Student: The target is NADH dehydrogenase [ubiquinone] 1 alpha subcomplex subunit 8-A, from Magnoliopsida.

Target sequence: MEANAAVDGTGNPIPTSAVLTASAKHIGIRCMPENMAFLKCKKNDPNPEKCLEKGRDVTRCVLGLLKDLHQRCPKEMDAYVGCMYYYTNEFELCRKEQEAFEKVCPLK

Starting minibinder: NSLAEIIEKIEIQKAKNAMEKKVDEIESSGLKKEKIKELIKIIKKELSEEPTMSDAIWLFGLLYFLMKMAKEELEEQ

Folding the sequences together gives this model.
Amino acid sequence: MEANAAVDGTGNPIPTSAVLTASAKHIGIRCMPENMAFLKCKKNDPNPEKCLEKGRDVTRCVLGLLKDLHQRCPKEMDAYVGCMYYYTNEFELCRKEQEAFEKVCPLK
Amino acid sequence: NSLAEIIEKIEIQKAKNAMEKKVDEIESSGLKKEKIKELIKIIKKELSEEPTMSDAIWLFGLLYFLMKMAKEELEEQ
Repeated sequence: MEANAAVDGTGNPIPTSAVLTASAKHIGIRCMPENMAFLKCKKNDPNPEKCLEKGRDVTRCVLGLLKDLHQRCPKEMDAYVGCMYYYTNEFELCRKEQEAFEKVCPLK
Repeated sequence: NSLAEIIEKIEIQKAKNAMEKKVDEIESSGLKKEKIKELIKIIKKELSEEPTMSDAIWLFGLLYFLMKMAKEELEEQ
């Protein structure tokens, strides 16, 4: 798997589709309050401008999480992300890489 | 630059395709809990509305929650 690291050359997370797909479980758990606040806002207010700050809160939480994951388990994250890139984000095809990633970076 | 913009749109479309495929698989499994049906409806609506990258980031979090609830109901069967 080539060139599908979760971060750029300065260590900042790159939120590609493969990175997001590989990290979906961690995002759902770690950023749940922000996700639910954004959902509630979007359900209660059809004006997208009213929910911009809550959307930014989600993005901030996720980008921080991706950086934390890559610092803790860089090899395992890169392998799982590379697998997701290779198979075009197929949740079912990268189970070994997923298990290795989740062993080093547990969901909690 | 238009190249960066094109690349971002491609990534959004890849994310959309992955989420739609997984949501359709869960929907086709015939699960009965109303919270699952409601979350499927929410995610499909957001995906149909041309999500931004920020939307895609958020929707992957919701997709995990859907997958978790679906797995729990299937294990009850």

All structures and binding outcomes here are computed predictions, not measurements.

Is there any binding benefit from Tyr64→Asn in the binder?

Tutor: None; it is a large predicted liability. Tyr64, on binder helix 3, lies against the target's Lys25, Gly28 and Ile29. With asparagine, the binder has no reliable placement. A short polar amide probably cannot replace the ring's packing, at least in this starting sequence, which remains the working design.

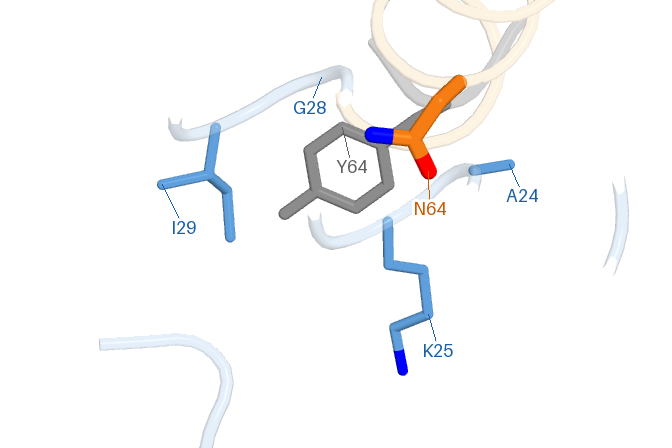
Tyr64→Asn, with the old side chain gray, the new one orange, and target residues Ala24, Lys25, Gly28 and Ile29 blue. The close-ups each come from a single predicted structure, whose polar contacts are dashed; only those that persist from model to model count as bonds in the text.

Student: Does the Glu11→Ser variant outperform the working design?

Tutor: No, it is predicted to underperform by far. From helix 1, Glu11 rests on target Thr16 and hydrogen-bonds to both the backbone and side chain of target Ser17. Serine may be too short to reach them, and the docking becomes uncertain.

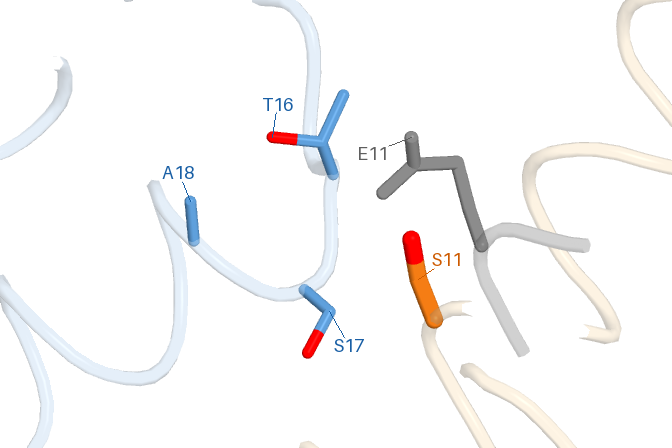
Glu11→Ser beside target Thr16, Ser17 and Ala18.

Student: Ala18→Phe: good idea or bad idea for binding?

Tutor: Bad idea; predicted binding drops. This helix 1 alanine only grazes target Asn89. No dependable complex emerges with phenylalanine, perhaps because the ring needs more room than the site offers.

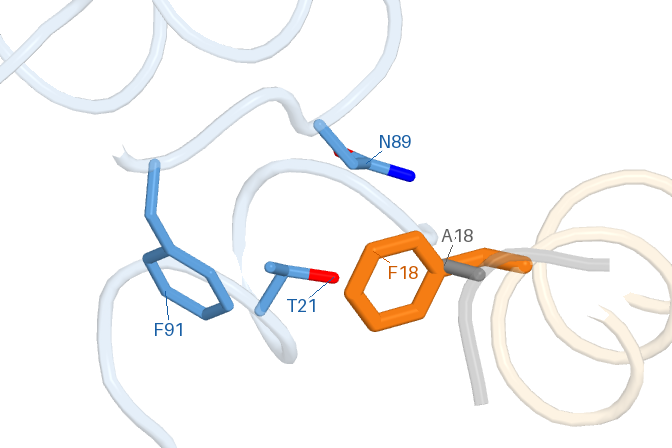
Binder Ala18→Phe near target Thr21, Asn89 and Phe91.

Student: What should Leu63→Met do to complex formation?

Tutor: It is predicted to disfavour it. Leu63 on helix 3 meets target Phe91, whereas the methionine variant cannot be placed with confidence. Both side chains are hydrophobic, so leucine's branched shape may suit that ring better.

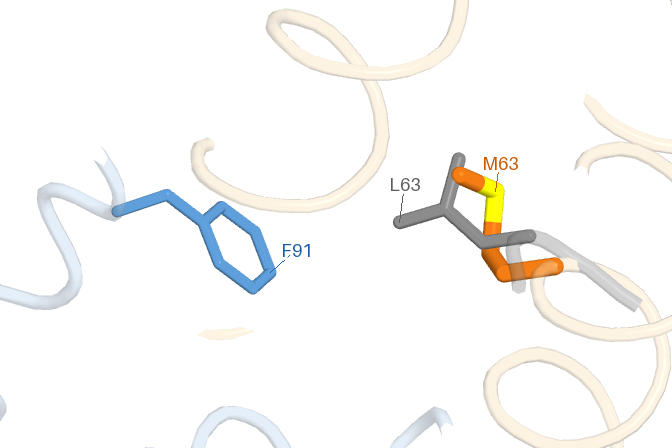
Leu63→Met next to target Phe91.

Student: In which direction does Trp58→Arg push binding?

Tutor: Nowhere; predicted binding stays about level. Trp58 on helix 3 touches target Asn35, Phe38, Leu39, Lys42 and Val58, and hydrogen-bonds to the Asn35 backbone. Arginine retains only Phe38 and Val58, while binder Phe60 picks up target Phe91. Tryptophan's broad coverage therefore seems dispensable, though the working design is unchanged.

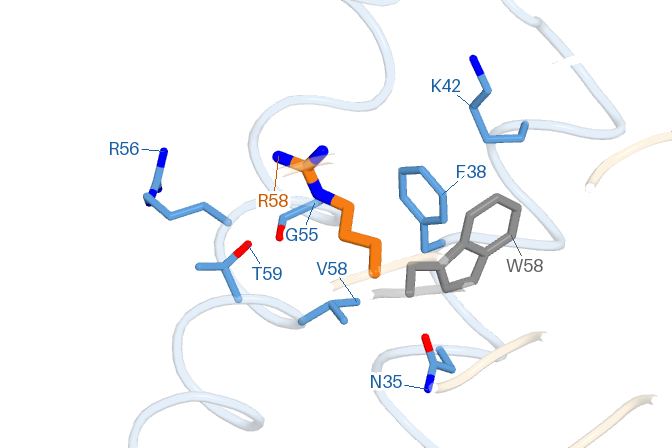
Trp58→Arg among target Asn35, Phe38, Lys42 and Val58.

Student: Does binding gain anything from Glu11→Ala?

Tutor: No, a large loss is predicted. A methyl group cannot make glutamate's hydrogen bonds to target Ser17, and the binder's position is again unresolved. Together with the serine step, this suggests that the site needs both reach and hydrogen-bond acceptors.

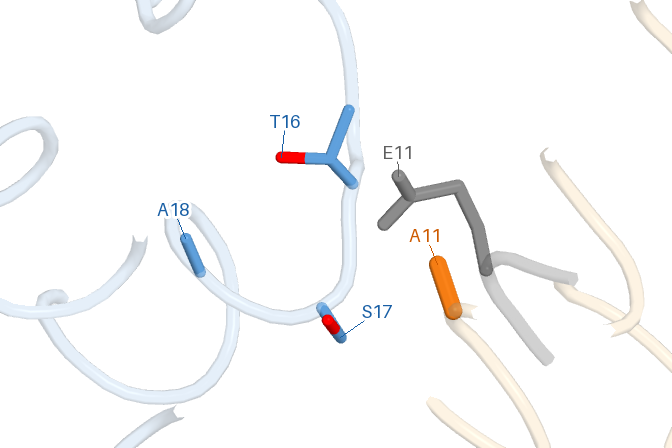
Glu11→Ala facing target Thr16, Ser17 and Ala18.

Student: Is it fair to say that Ile57→Met beats the working design?

Tutor: Yes, by a wide predicted margin. Ile57 on helix 3 contacts target Leu20 and Val62. Methionine keeps both and extends to target Pro15, Thr59 and Leu63, while binder Phe60 gains target Phe91. The longer, flexible chain probably fills this largely hydrophobic pocket more completely. Met57 enters the working design.

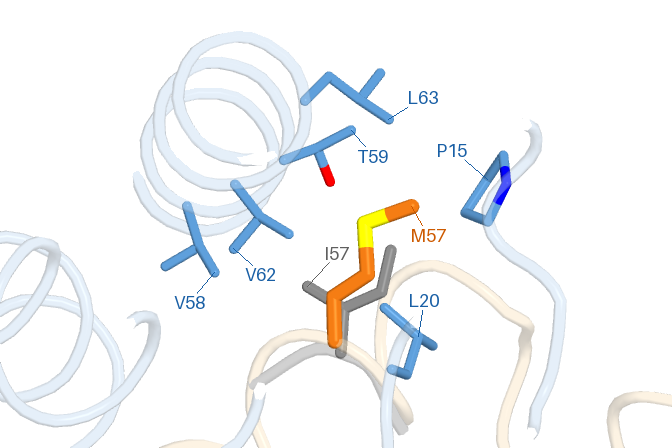
Ile57→Met amid target Pro15, Leu20, Thr59, Val62 and Leu63.

Student: Is Gly61→Trp a good or bad idea?

Tutor: Bad; modelled binding falls sharply. Gly61 on helix 3 lightly brushes target Ala24, Ile27, Gly28 and Asn35. Tryptophan leaves no convincing arrangement of the two proteins, plausibly because its bulk holds the helices apart.

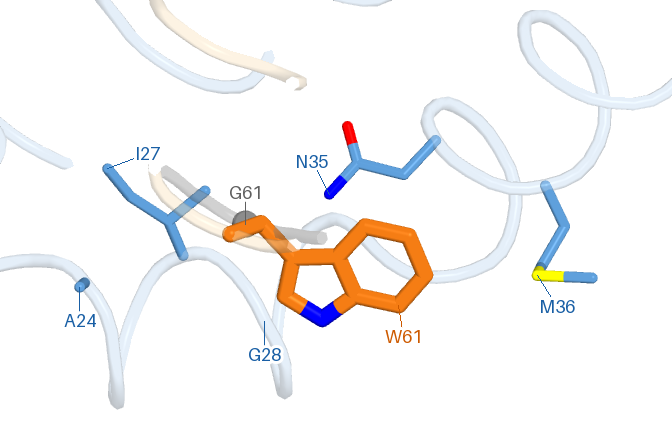
Gly61→Trp against target Ala24, Ile27, Gly28 and Asn35.

Student: What is the forecast for complex formation with Gly61→Glu?

Tutor: It is predicted to be strongly disfavoured, with no trustworthy docking. Where glycine allows a close approach to target Ala24 and Gly28, glutamate would add both volume and a charge that is costly to bury.

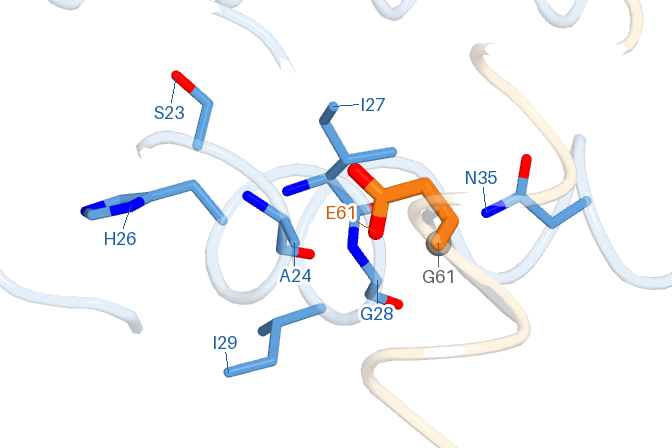
Gly61→Glu, laid onto the earlier design's pose, near target Ala24, Ile27, Gly28 and Asn35.

Student: Which way does Gly61→Met move binding?

Tutor: Steeply downward in the prediction, and the bound geometry is unclear. Methionine is uncharged and flexible, so its failure points to a lack of space at this position.

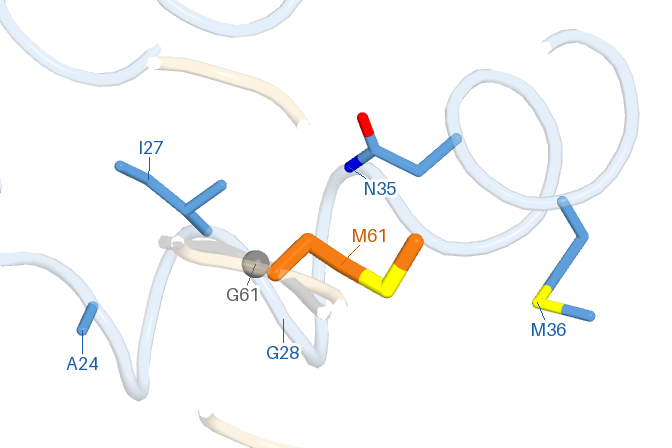
Gly61→Met beside target Ala24, Ile27, Gly28 and Met36.

Student: Any benefit from Gly61→Asn?

Tutor: None; it is another large predicted liability, again without a settled complex. Aromatic, charged, hydrophobic and smaller polar replacements all fare badly. The simplest inference is that having no side chain lets helix 3 sit close to the target, so Gly61 stays.

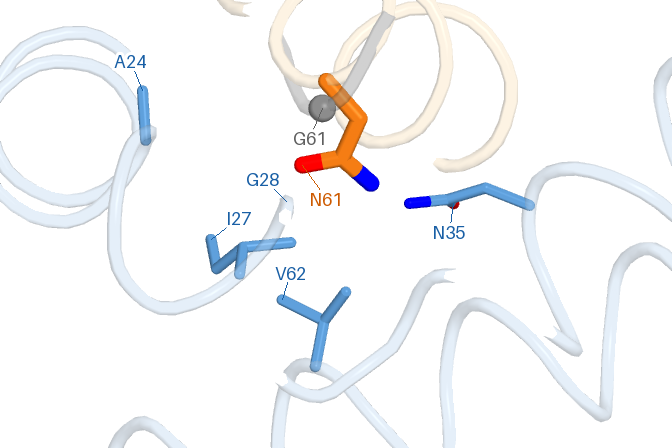
Gly61→Asn near target Ala24, Ile27, Gly28 and Asn35.

Student: Does Ile12→Val outperform the working design?

Tutor: No, predicted performance is on par. Neither side chain at this helix 1 position makes lasting contact with the target, which may explain the tolerance. Binder Ala15 gains a contact with target Ser17, to no evident advantage, and Ile12 is retained.

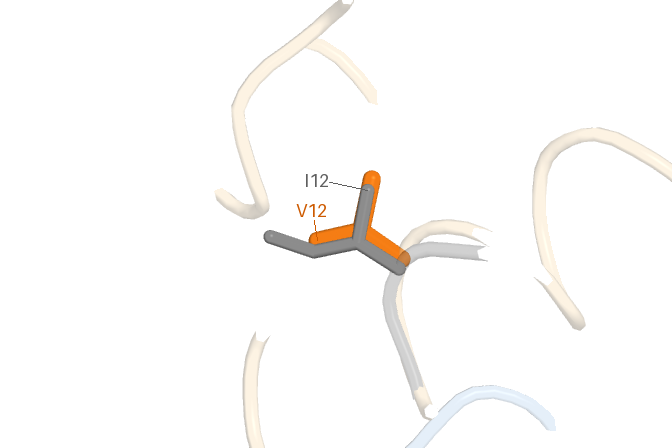
Ile12→Val, with no target residue close enough to be drawn.

Student: Trp58→Met: a good or bad move for binding?

Tutor: Good; predicted affinity rises. Methionine keeps target Asn35, Phe38 and Leu39, giving up Lys42, Val58 and the backbone hydrogen bond. Binder Ser54 now meets target Phe38 and hydrogen-bonds to the backbone of target Gly55, and binder Glu46 leans on target Lys42. The salt bridge from binder Glu38 to target Lys43 is lost. A slimmer hydrophobic side chain may let its neighbours settle closer. Met58 joins Met57 in the working design.

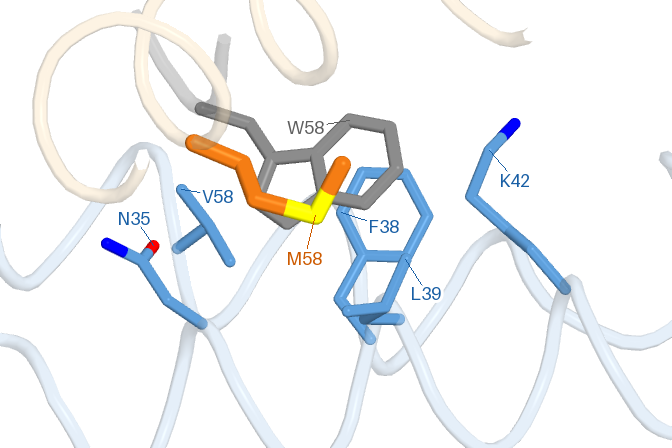
Trp58→Met among target Asn35, Phe38, Leu39, Lys42 and Val58.

Student: How should Tyr64→Thr affect complex formation?

Tutor: It is predicted to leave it essentially unaffected. Tyrosine here touches target Lys25 and Ile29, while threonine touches target Ala24 and Lys25. Threonine's methyl group may offer packing that asparagine lacks, or the two new methionines may make the ring less necessary. The asparagine step uses a different background, so these explanations cannot be separated. Tyr64 stays.

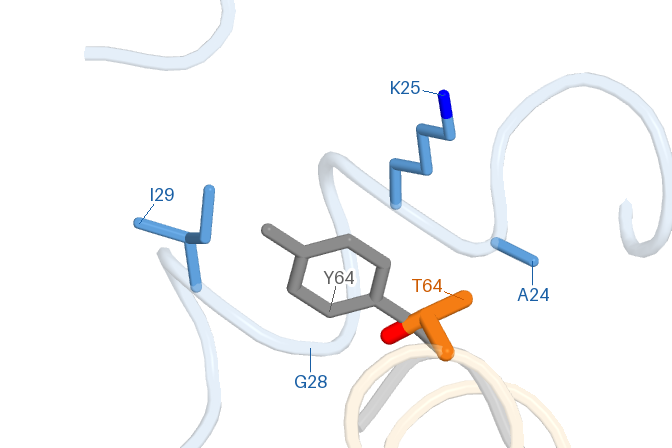
Tyr64→Thr alongside target Ala24, Lys25, Gly28 and Ile29.

Student: Where does Met57→Trp push binding?

Tutor: Far downward, according to the prediction. Tryptophan keeps all of methionine's partners and adds target Val58, so the contacts alone do not explain the drop. A large rigid ring might fit the pocket awkwardly. Met57 is kept.

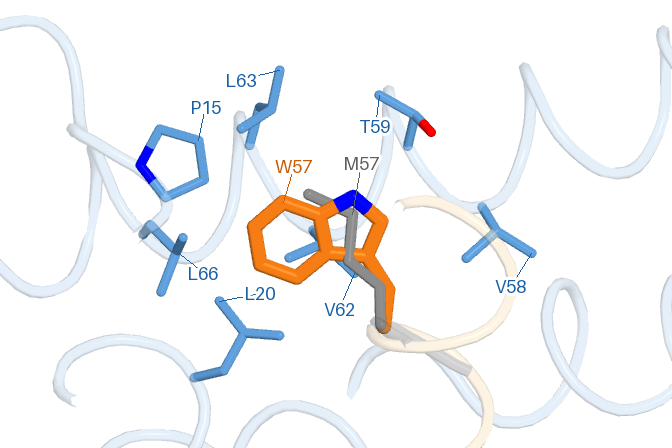
Met57→Trp amid target Pro15, Leu20, Val58, Thr59, Val62 and Leu63.

Student: Does Lys14→Leu bring any binding benefit?

Tutor: No predicted benefit, and no harm. On helix 1, lysine only skims target Ser17 and Asn89. Leucine does likewise and also brushes target Thr88, while binder Phe60 loses target Phe91. The position seems too peripheral for added hydrophobicity to pay, and the substitution is not carried forward.

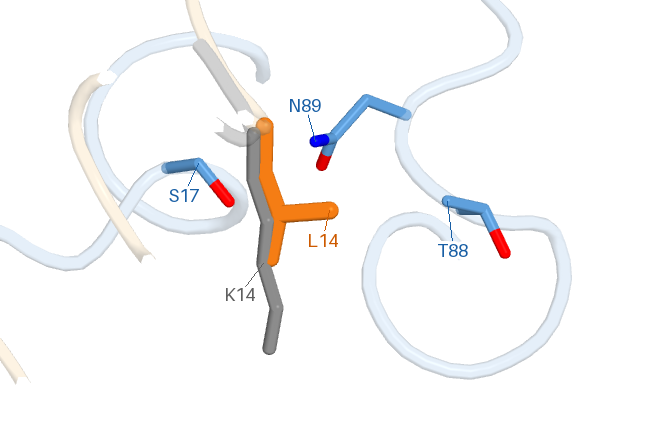
Lys14→Leu near target Ser17, Thr88 and Asn89.

Student: Which design is best overall?

Tutor: The one carrying Ile57→Met and Trp58→Met. Its interface is modelled with confidence, and it is predicted to bind far better than the start.

Final sequence: NSLAEIIEKIEIQKAKNAMEKKVDEIESSGLKKEKIKELIKIIKKELSEEPTMSDAMMLFGLLYFLMKMAKEELEEQ

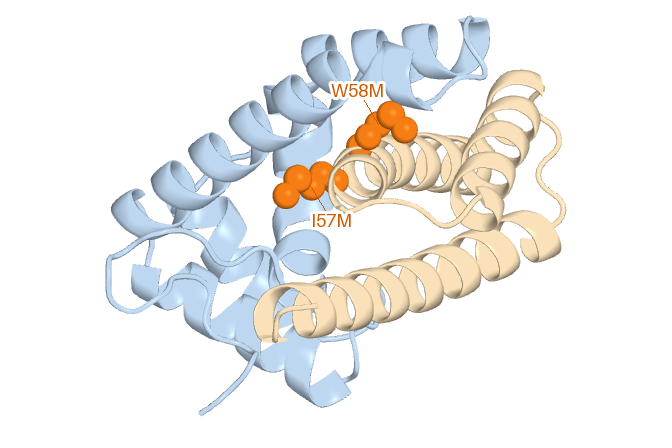
The whole final complex, with the target pale blue, the binder pale orange, and the changed side chains, Met57 and Met58, as orange spheres.

Student: What does this target want from a binder?

Tutor: The predictions favour a closely fitting, largely hydrophobic helix 3. At binder position 57, methionine does much better than isoleucine or tryptophan in the pocket around target Leu20 and Val62. Methionine is also preferred at 58, against target Phe38 and Leu39. Binder position 61 is best left as glycine, and 63 as leucine against target Phe91. Position 64 accepts tyrosine or, with both methionines present, threonine.

On helix 1, they favour Glu11 for its hydrogen bonds to target Ser17, and a small residue at 18, while 12 and 14 tolerate the substitutions tried. Binder Phe60 adds packing, and binder Lys21, Lys22 and Asp55 form salt bridges with target Glu90, Glu92 and Lys42 respectively, though no step tests these directly.

The predictions argue against adding a side chain at 61, shortening Glu11, placing large rings at 18 or 57, and, at least in the starting sequence, using asparagine at 64. Fit appears to matter more than how many target residues a side chain touches.